# Swapping residues in a minibinder against a putative phage metallopeptidase domain

The target is a putative phage metallopeptidase domain-containing protein from Candidatus Gottesmanbacteria.

Target sequence: MEWIDAPDIKSSLKEIVKHLEFNHVSVDDLFCMRSYGSASRAIARIWSLPRVWRQVLNIKPQYIIEVVSERFDRLSPDEKQRTLIHELMHIPRNFSGSLVSHRGRYHRINGRSVDKLFQIFLANKKSS

Starting binder: NEDDEEEARVLKKLAEFMKIMAEKGSLSDEELEELAILAKDFRKLRKRNPNVVKNLLLAYMELMEEAEAEQSESDFQ

Predicted starting complex, target first:
């Protein structure tokens, strides 16, 4: 199992944050990694330290977005962008270090909402 | 090099406490006292290495990967 910095993913996330106007996302506190040899069936994951450790160590919230290279690298360019939008949707509007779940009654993260944001991203990228 | 060795020691000990908390849900009074010292050491390391928080999160990710982590996952079903 190996984690490697992913500057290409960081660049993609910056474009998404810009064009979707995710002003709550602190890109300096968002890191991007590739994994090799993961047993996970996920295409990508988002990580943060639990609140207890952030409090004990007196650190500000930070996130890592990981792409599972064996699964992510096979995706089309459009599917890669939708995957990254999906991971960003887990970041709460207060950038607290907590994660928004897929199944929250008031916070829907699903294929339909991701597709809508992807179309907005494409439209805004074309206009800029 | 001595800074790298100190960072590795502190992060390893913090990861051990994270594992204890994940398995048992609490720390003993002695472990809490040791954690307070580690927290001071960690803050010193953070001033010298801006990547130390990232490295701690990577250590946590490794711990959770071993436990078949139940963290959120991306899946376009």
């Amino acid at each position: 199992m190996e984690w490697i910095d992913a500057p290409d993913i960081k660049s993609s996330l910056k474009e998404i944050v810009k064009h979707l106007e995710f002003n709550h996302v602190s890109v300096d506190d968002l890191f991007c990694m590739r994994s090799y040899g993961s047993a996970s069936r996920a295409i990508a994951r988002i990580w943060s330290l639990p609140r207890v450790w952030r409090q004990v160590l007196n650190i500000k919230p930070q996130y890592i977005i990981e792409v599972v290279s064996e699964r992510f690298d096979r995706l089309s360019p459009d599917e890669k962008q939708r995957t990254l939008i999906h991971e960003l949707m887990h970041i709460p509007r207060n950038f607290s270090g907590s994660l928004v779940s897929h199944r929250g009654r008031y916070h829907r993260i699903n294929g339909r909402s991701v597709d809508k944001l992807f179309q907005i991203f494409l439209a805004n990228k074309k206009s800029s | 090099n001595e800074d790298d060795e100190e960072e590795a020691r502190v992060l390893k000990k913090l990861a051990e406490f994270m594992k204890i908390m994940a398995e048992k849900g609490s720390l003993s009074d002695e472990e809490l006292e040791e954690l307070a010292i580690l927290a001071k050491d960690f803050r010193k390391l953070r001033k010298r290495n801006p990547n130390v928080v990232k490295n701690l999160l990577l250590a946590y990710m490794e711990l959770m990967e071993e436990a078949e982590a139940e963290q959120s996952e991306s899946d376009f079903q």

Every structure and outcome here is a prediction, with no affinity measurement behind it.

## 1. What happens with K54N, Y60H and F76Y?

Predicted affinity is about unchanged, so the starting binder remains the best design so far. All three swaps lie in the binder's third helix. Asn54 trades lysine's salt bridge with target Asp5 for a hydrogen bond to target Gln62, which may compensate. His60 rests on target Leu49 and Pro50 as tyrosine did, and position 76 stays clear of the interface.

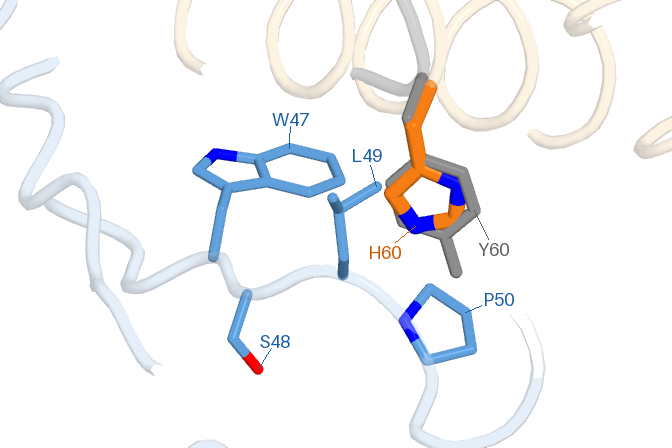
Y60H near target Trp47, Ser48, Leu49 and Pro50; close-ups show old side chains in gray, new ones in orange and target residues in blue. Only one of the repeated predictions is pictured each time, with dashes for its possible hydrogen bonds; the text goes by what most predictions agree on, which may be fewer bonds.

## 2. How do A39P and A69S fare?

The candidate underperforms in silico and is dropped. In the binder's second helix, Pro39 presses against target Leu57, which alanine only grazed, while Ser69 in the third brushes target Ala39. The added contact does not explain the decline, but proline lacks the backbone NH that helical hydrogen bonding needs and may strain the helix.

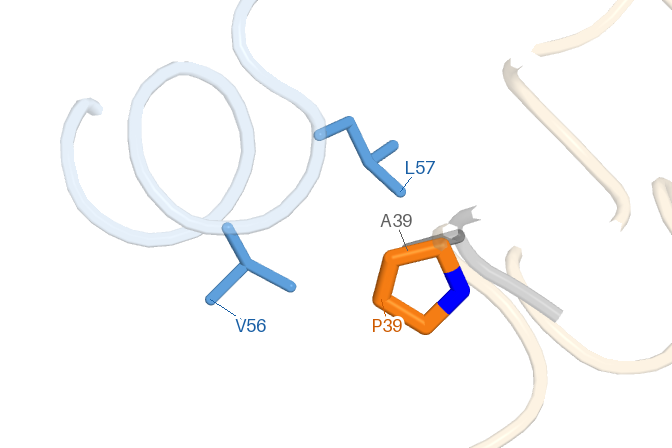
A39P beside target Val56 and Leu57.

## 3. What do L56E and E73Q do?

Predicted affinity decreases sharply, and neither swap is kept. Binder Leu56 lay against target Leu49, whereas glutamate hardly reaches it. Position 73 has no lasting contact either way, so a charge placed beside a hydrophobic patch is the likelier cause. A new hydrogen bond from binder Arg43 to the backbone of target Val56 does not rescue the candidate.

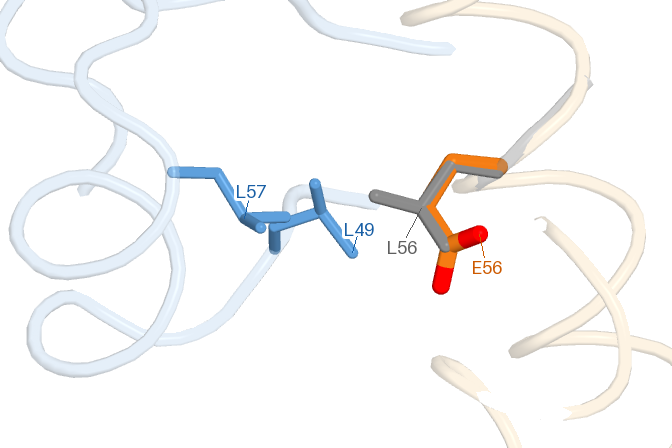
L56E with target Leu49 and Leu57.

## 4. Where do E65L and S74E lead?

The calculation rates the candidate about level with the starting binder, which stays. Binder Glu65 formed a salt bridge with target Arg45 and hydrogen bonds to Ser38 and the Ala39 backbone. Leucine gives these up, keeps touching target Met1 and gains Trp3 and Trp47. Nonpolar contact seems able to replace the polar network. Binder position 74 remains off the interface.

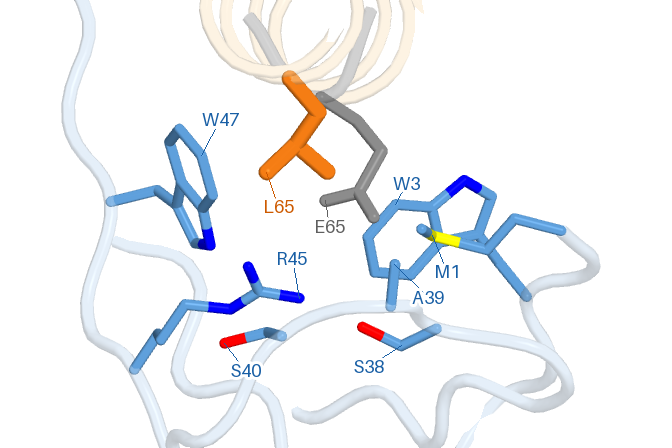
E65L among target Met1, Trp3, Ser38, Arg45 and Trp47.

## 5. What comes of S72Y and S74H?

Predicted affinity holds roughly steady, and the swaps are not adopted. Both sit near the end of the binder's third helix and make no persistent target contact before or after. Larger side chains apparently find nothing to grip here.

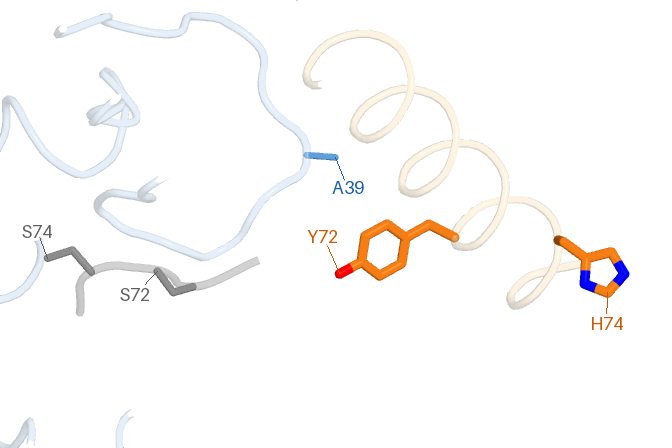
S72Y and S74H with target Ala39, the old binder laid onto the new pose.

## 6. How does the calculation rate L58M with Y60I?

It shows no clear preference, so the starting binder stays. Binder Leu58 touched target Trp3, Met33 and Ile64, and methionine retains only Met33. Binder Ile60 merely skims target Leu49, where tyrosine covered Leu49 and Pro50. The thinner contacts do not explain the level result, though both replacements remain hydrophobic.

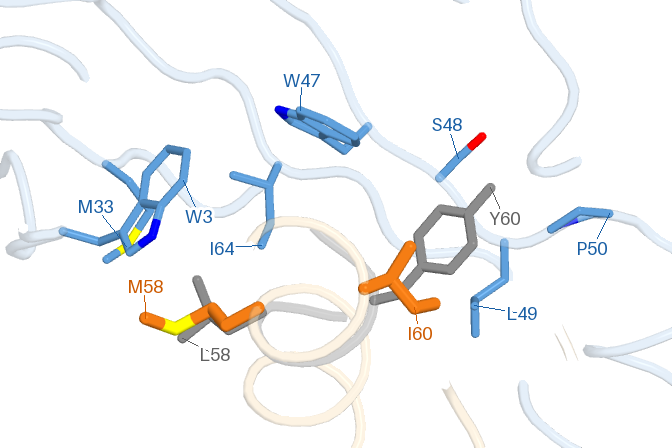
L58M and Y60I with target Trp3, Met33, Leu49, Pro50 and Ile64.

## 7. What is the effect of M21F and L57F?

Predicted affinity barely moves, and the candidate is set aside. In the binder's first helix, Phe21 adds target Val52 to the existing Trp53 contact. Binder Phe57 keeps leucine's partners, target Trp47, Ser48, Leu49 and Ile64, and also reaches Phe31 and Gln62. However, binder Val53, Leu56 and Leu58 each lose contact area, so the ring may gain ground at its neighbors' expense.

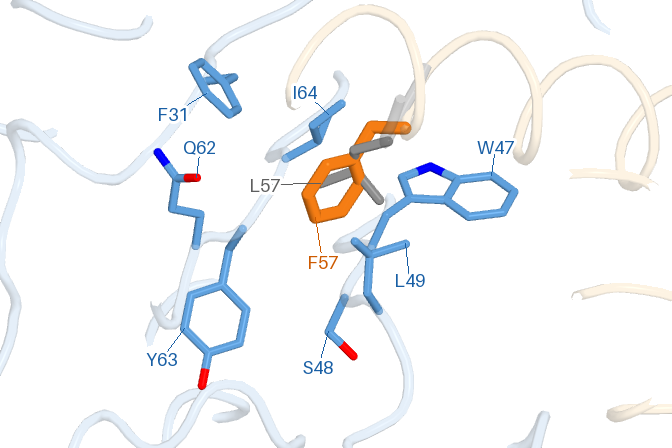
L57F amid target Phe31, Trp47, Ser48, Leu49, Gln62 and Ile64.

## 8. What follows from L57M, E65L and S72A?

Predicted affinity increases, and this becomes the best design so far, with all three swaps carried forward. Binder Met57 leaves target Trp47 but adds Phe31, Gln62 and Tyr63 while holding Ser48, Leu49 and Ile64. Binder Leu65 exchanges its polar bonds for contact with target Trp3 and Trp47, and Ala72 has no steady partner.

Since E65L was neutral in candidate 4, methionine's flexible fit is a plausible source of the gain, but no swap is isolated.

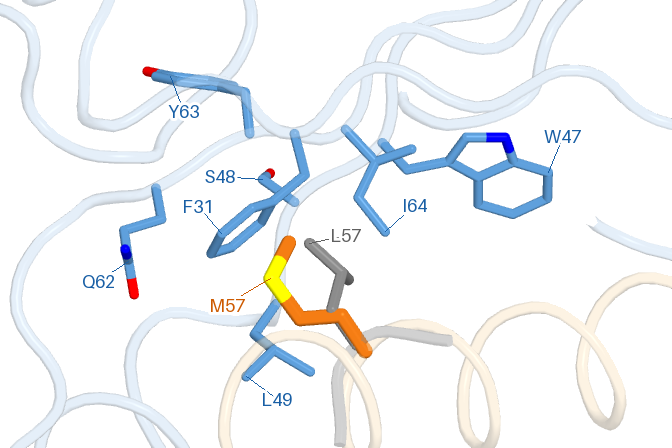
L57M amid target Phe31, Trp47, Ser48, Leu49, Gln62, Tyr63 and Ile64.

## 9. How do A39G and Y60W compare with the best design so far?

The calculation disfavors them, and they are discarded. Binder Gly39 grazes target Leu57 as alanine did, and binder Trp60 meets the same target Leu49 and Pro50 as tyrosine. The contacts leave the result unexplained. Glycine may loosen the second helix, or tryptophan may be too bulky.

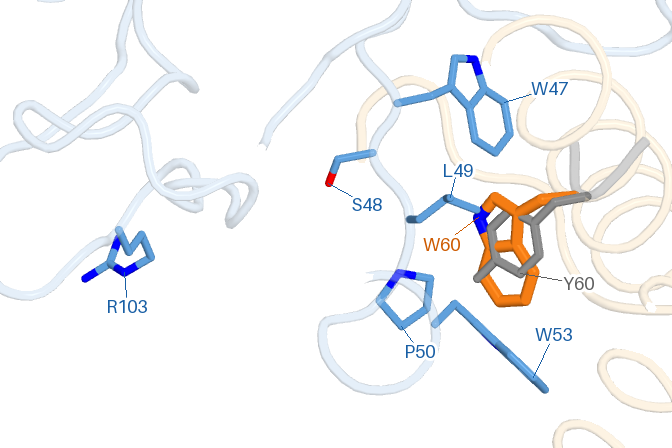
Y60W near target Trp47, Leu49, Pro50, Trp53 and Arg103.

## 10. What do L35E, R46K and L65F bring?

The modelled interface deteriorates, so none is retained. In the binder's second helix, Glu35 keeps target Trp53 but loses Val56, while Lys46 still hydrogen-bonds to the target backbone at Asn58 and adds Leu57. Binder Phe65 abandons target Trp3 and Trp47 for Ser38. The lost hydrophobic contacts may outweigh a new salt bridge between binder Glu68 and target Arg45.

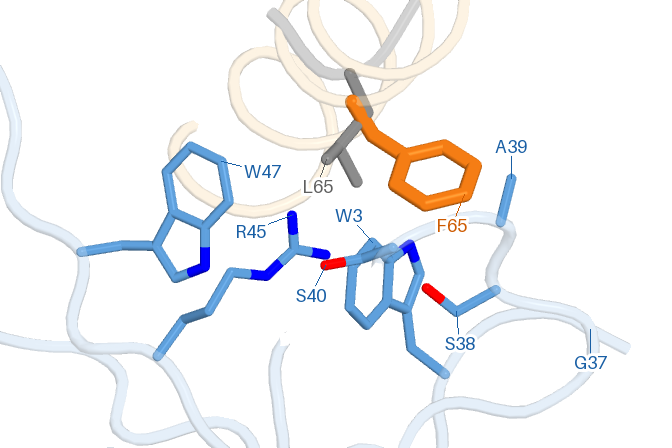
L65F with target Trp3, Ser38, Arg45 and Trp47.

## 11. What happens with M21F and D75I?

Predicted affinity is much the same, and the best design so far stands. Binder Phe21 again spans target Val52 and Trp53, but binder Leu35 slips off target Val56, perhaps cancelling the gain. Binder position 75 stays away from the target. As in candidate 7, an aromatic ring at 21 appears tolerated without clear benefit.

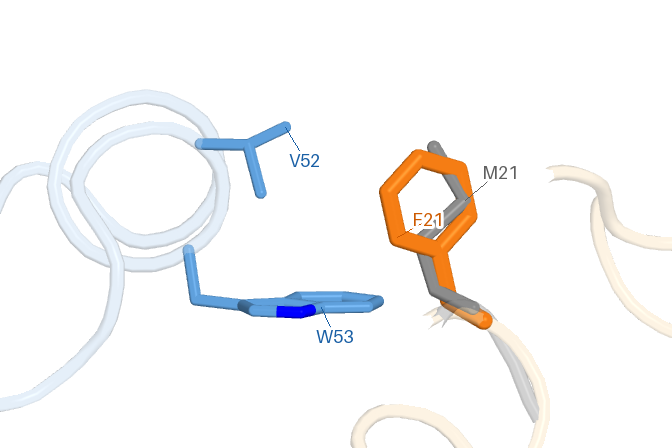
M21F beside target Val52 and Trp53.

## 12. How do L35Q, K54Y and L56W fare?

The candidate underperforms badly in silico and is rejected. Binder Gln35 loses target Val56. Binder Tyr54 gives up the salt bridge to target Asp5 and spreads from Phe31 to Met33 and Ile64. Binder Trp56 lies against target Leu49, Trp53, Leu57 and Ile59, where leucine made only glancing contact.

Meanwhile, binder Met21, Met57 and Leu58 lose target Trp53, Phe31 and Trp3, respectively. This suggests that the large rings displace established packing.

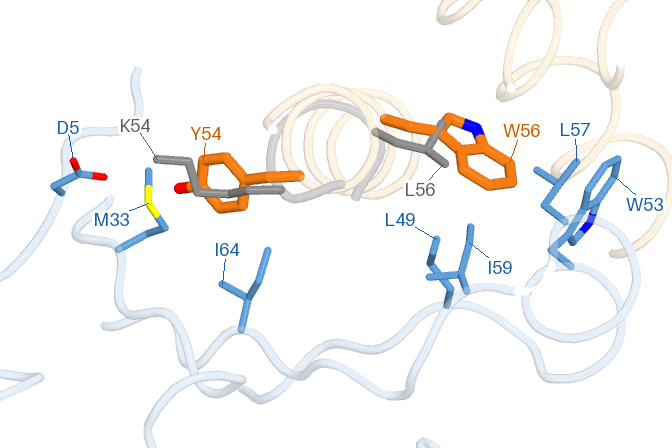
K54Y and L56W with target Asp5, Met33, Leu49, Trp53, Leu57, Ile59 and Ile64.

## 13. What comes of M18I and M57L?

Predicted affinity is much lower, so both methionines stay. Ile18, in the binder's first helix, still touches target Trp53. Returning binder position 57 to leucine loses target Phe31 and Gln62, which fits the idea that methionine's reach matters. Isoleucine's branching near the backbone may also suit the helix poorly, and the two effects cannot be separated.

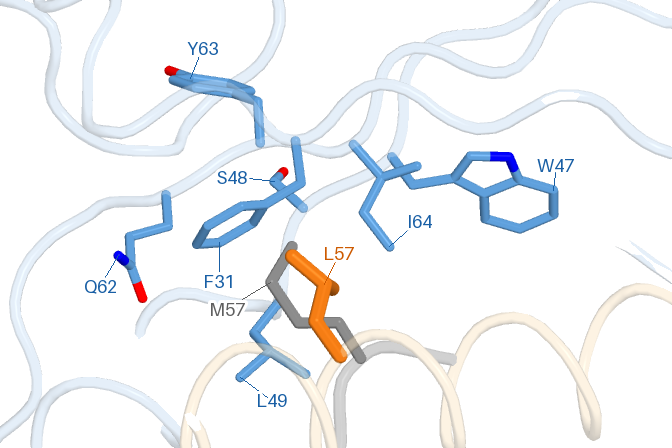
M57L amid target Phe31, Ser48, Leu49, Gln62, Tyr63 and Ile64.

## 14. Where do M57Y and M61E lead?

The calculation strongly disfavors the pair, and it is dropped. Binder Tyr57 keeps broad contact and adds a hydrogen bond to the backbone of target Gln62. Binder Glu61 hydrogen-bonds to target Trp47 but loses Ile64 and brings its negative charge close to target Glu66. Because a ring at 57 was tolerated in candidate 7, repulsion and partial burial of the glutamate are the stronger suspects.

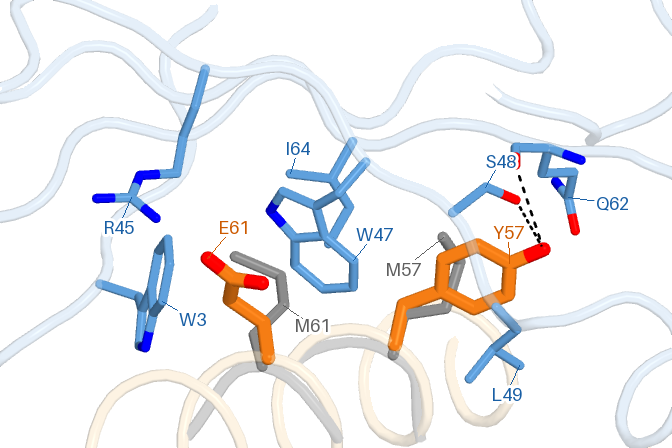
M57Y and M61E with target Trp3, Trp47, Leu49, Gln62 and Ile64.

## 15. What is the effect of L14N, L35E and L65Q?

Predicted affinity decreases steeply, and the candidate goes no further. In the binder's first helix, Asn14 only brushes target Leu57 and Trp53, where leucine sat firmly on Leu57. Binder Glu35 still meets target Trp53 and Val56, and binder Gln65 adds target Met1 and Arg45 to Trp3 and Trp47. Contact largely survives, but polar groups now face nonpolar surfaces, probably shedding water for little return.

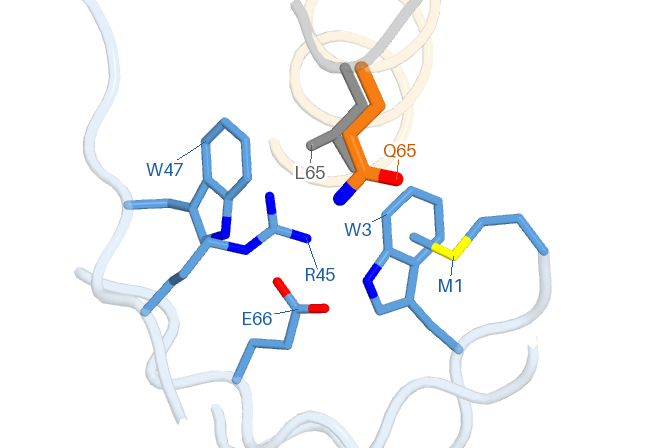
L65Q among target Met1, Trp3, Arg45, Trp47 and Glu66.

## 16. What do K54H and L58Y do?

Predicted affinity is lower, and neither swap is adopted. Binder His54 keeps target Phe31 but loses the Asp5 salt bridge. Binder Tyr58 holds target Met33 alone, and binder Met57 loses target Phe31. Similar losses at 54 and 58 were tolerated in candidates 1 and 6, so their combination or the rings' bulk may be the trouble.

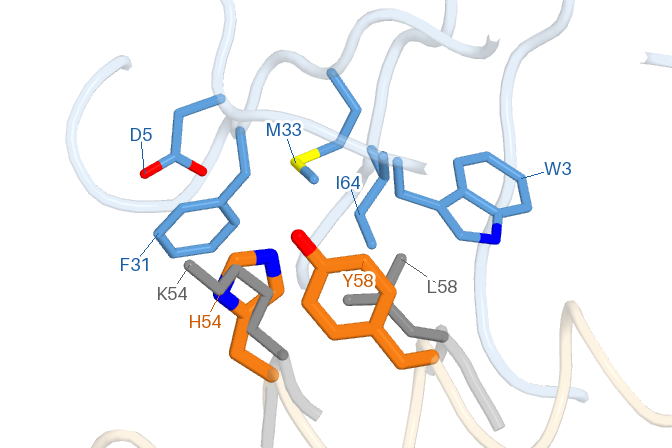
K54H and L58Y with target Trp3, Asp5, Phe31, Met33 and Ile64.

## 17. How does the calculation rate F17E, L27W and L58F?

It disfavors them, leaving the best design so far in place. Glu17, in the binder's first helix, leans on target Trp53, which phenylalanine only skimmed. Trp27, in a binder loop, reaches target Val52, and binder Leu14 shifts from target Leu57 to Trp53. Binder Phe58 keeps leucine's partners. The contacts show no clear cause, although a charge against Trp53 may be costly.

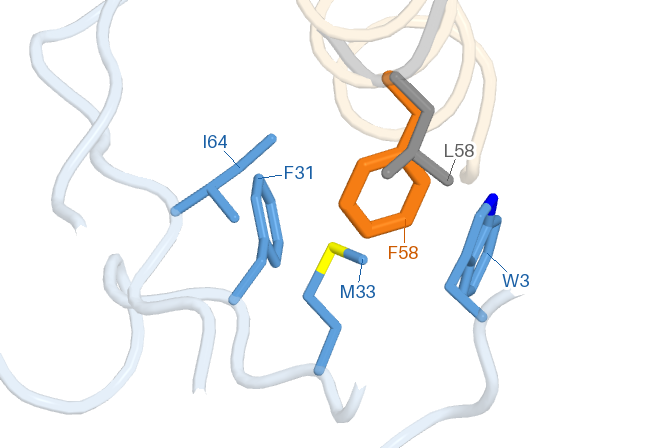
L58F with target Trp3, Phe31, Met33 and Ile64.

## 18. What follows from L58F and Y60T?

The modelled interface deteriorates greatly, and the pair is discarded. Binder Phe58 and Leu65 both lose target Trp3, while binder Thr60 leaves target Leu49 and Pro50 for Trp47. Isoleucine at 60 also lost contact without penalty, so uncovering that patch is unlikely to explain everything. Threonine's polarity or a poorly fitting ring at 58 may contribute.

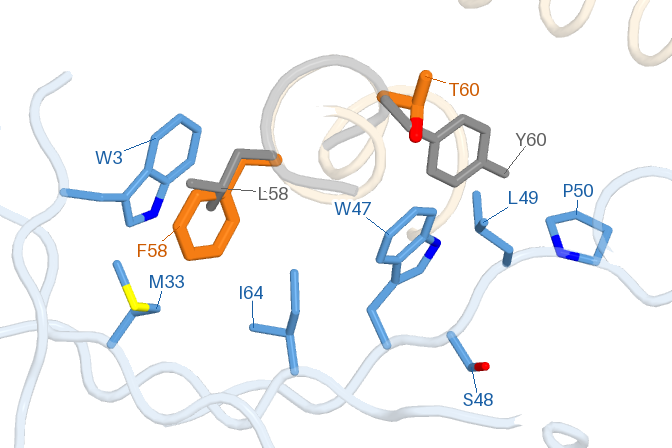
L58F and Y60T with target Trp3, Met33, Trp47, Leu49, Pro50 and Ile64.

## 19. What happens with A15G and E62R?

The candidate outperforms the best design so far in silico, and both swaps are kept. Binder position 15, in the first helix, has no steady target contact either way. Binder Glu62 hydrogen-bonded to target Trp3, whereas arginine lies against it, and binder Leu65 gains target Arg45. Arginine's long chain and flat, charged tip often suit tryptophan, making it the likelier contributor, though it is not tested alone.

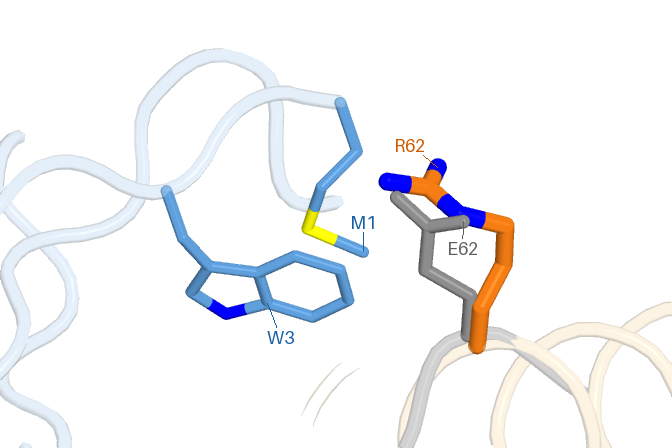
E62R beside target Met1 and Trp3.

## What does this target want from a binder?

Candidate 19 is the best overall. It carries A15G, L57M, E62R, E65L and S72A, its modelled interface is confident, and its predicted affinity is far higher than the starting binder's.

Final binder: NEDDEEEARVLKKLGEFMKIMAEKGSLSDEELEELAILAKDFRKLRKRNPNVVKNLMLAYMRLMLEAEAEQAESDFQ

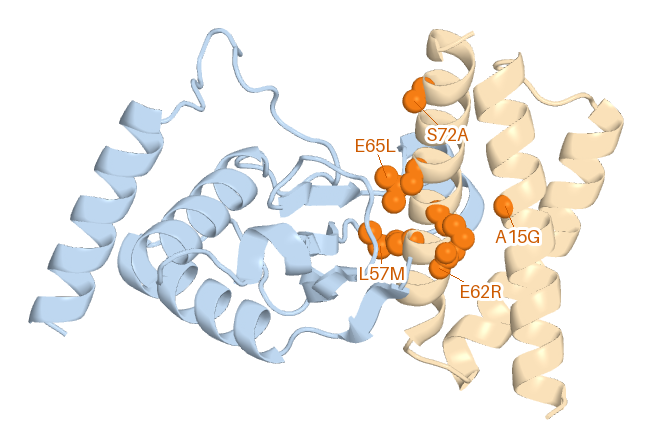
The final complex, with the target pale blue, the binder pale orange and side chains that differ from the start as orange spheres.

The predictions favor a largely hydrophobic face, though swaps come in groups and single-position preferences remain inferences. On the binder's third helix, they favor flexible Met57 reaching from target Leu49 to Phe31, with Leu58, Met61 and Leu65 covering the strand surface around target Trp3, Met33, Trp47 and Ile64. Binder Arg62 joins them at Trp3, while Leu56 and Tyr60 cover target Leu49.

From the other helices, nonpolar binder residues 14, 17, 18, 21, 35 and 42 surround target Trp53, Val56, Leu57 and Ile59. Binder Arg46 bonds to the target backbone, and Lys54 pairs with target Asp5, although that bridge appears replaceable.

The calculation disfavors candidates with polar or acidic residues at binder positions 14, 17, 35, 56 or 61, aromatic rings at 54, 56, 58 or 65, or proline or glycine at 39. Swaps at 72 to 76 find no steady partner. Added contact alone does not raise predicted affinity, and the favored side chains appear to be those that match the surface without displacing their neighbors.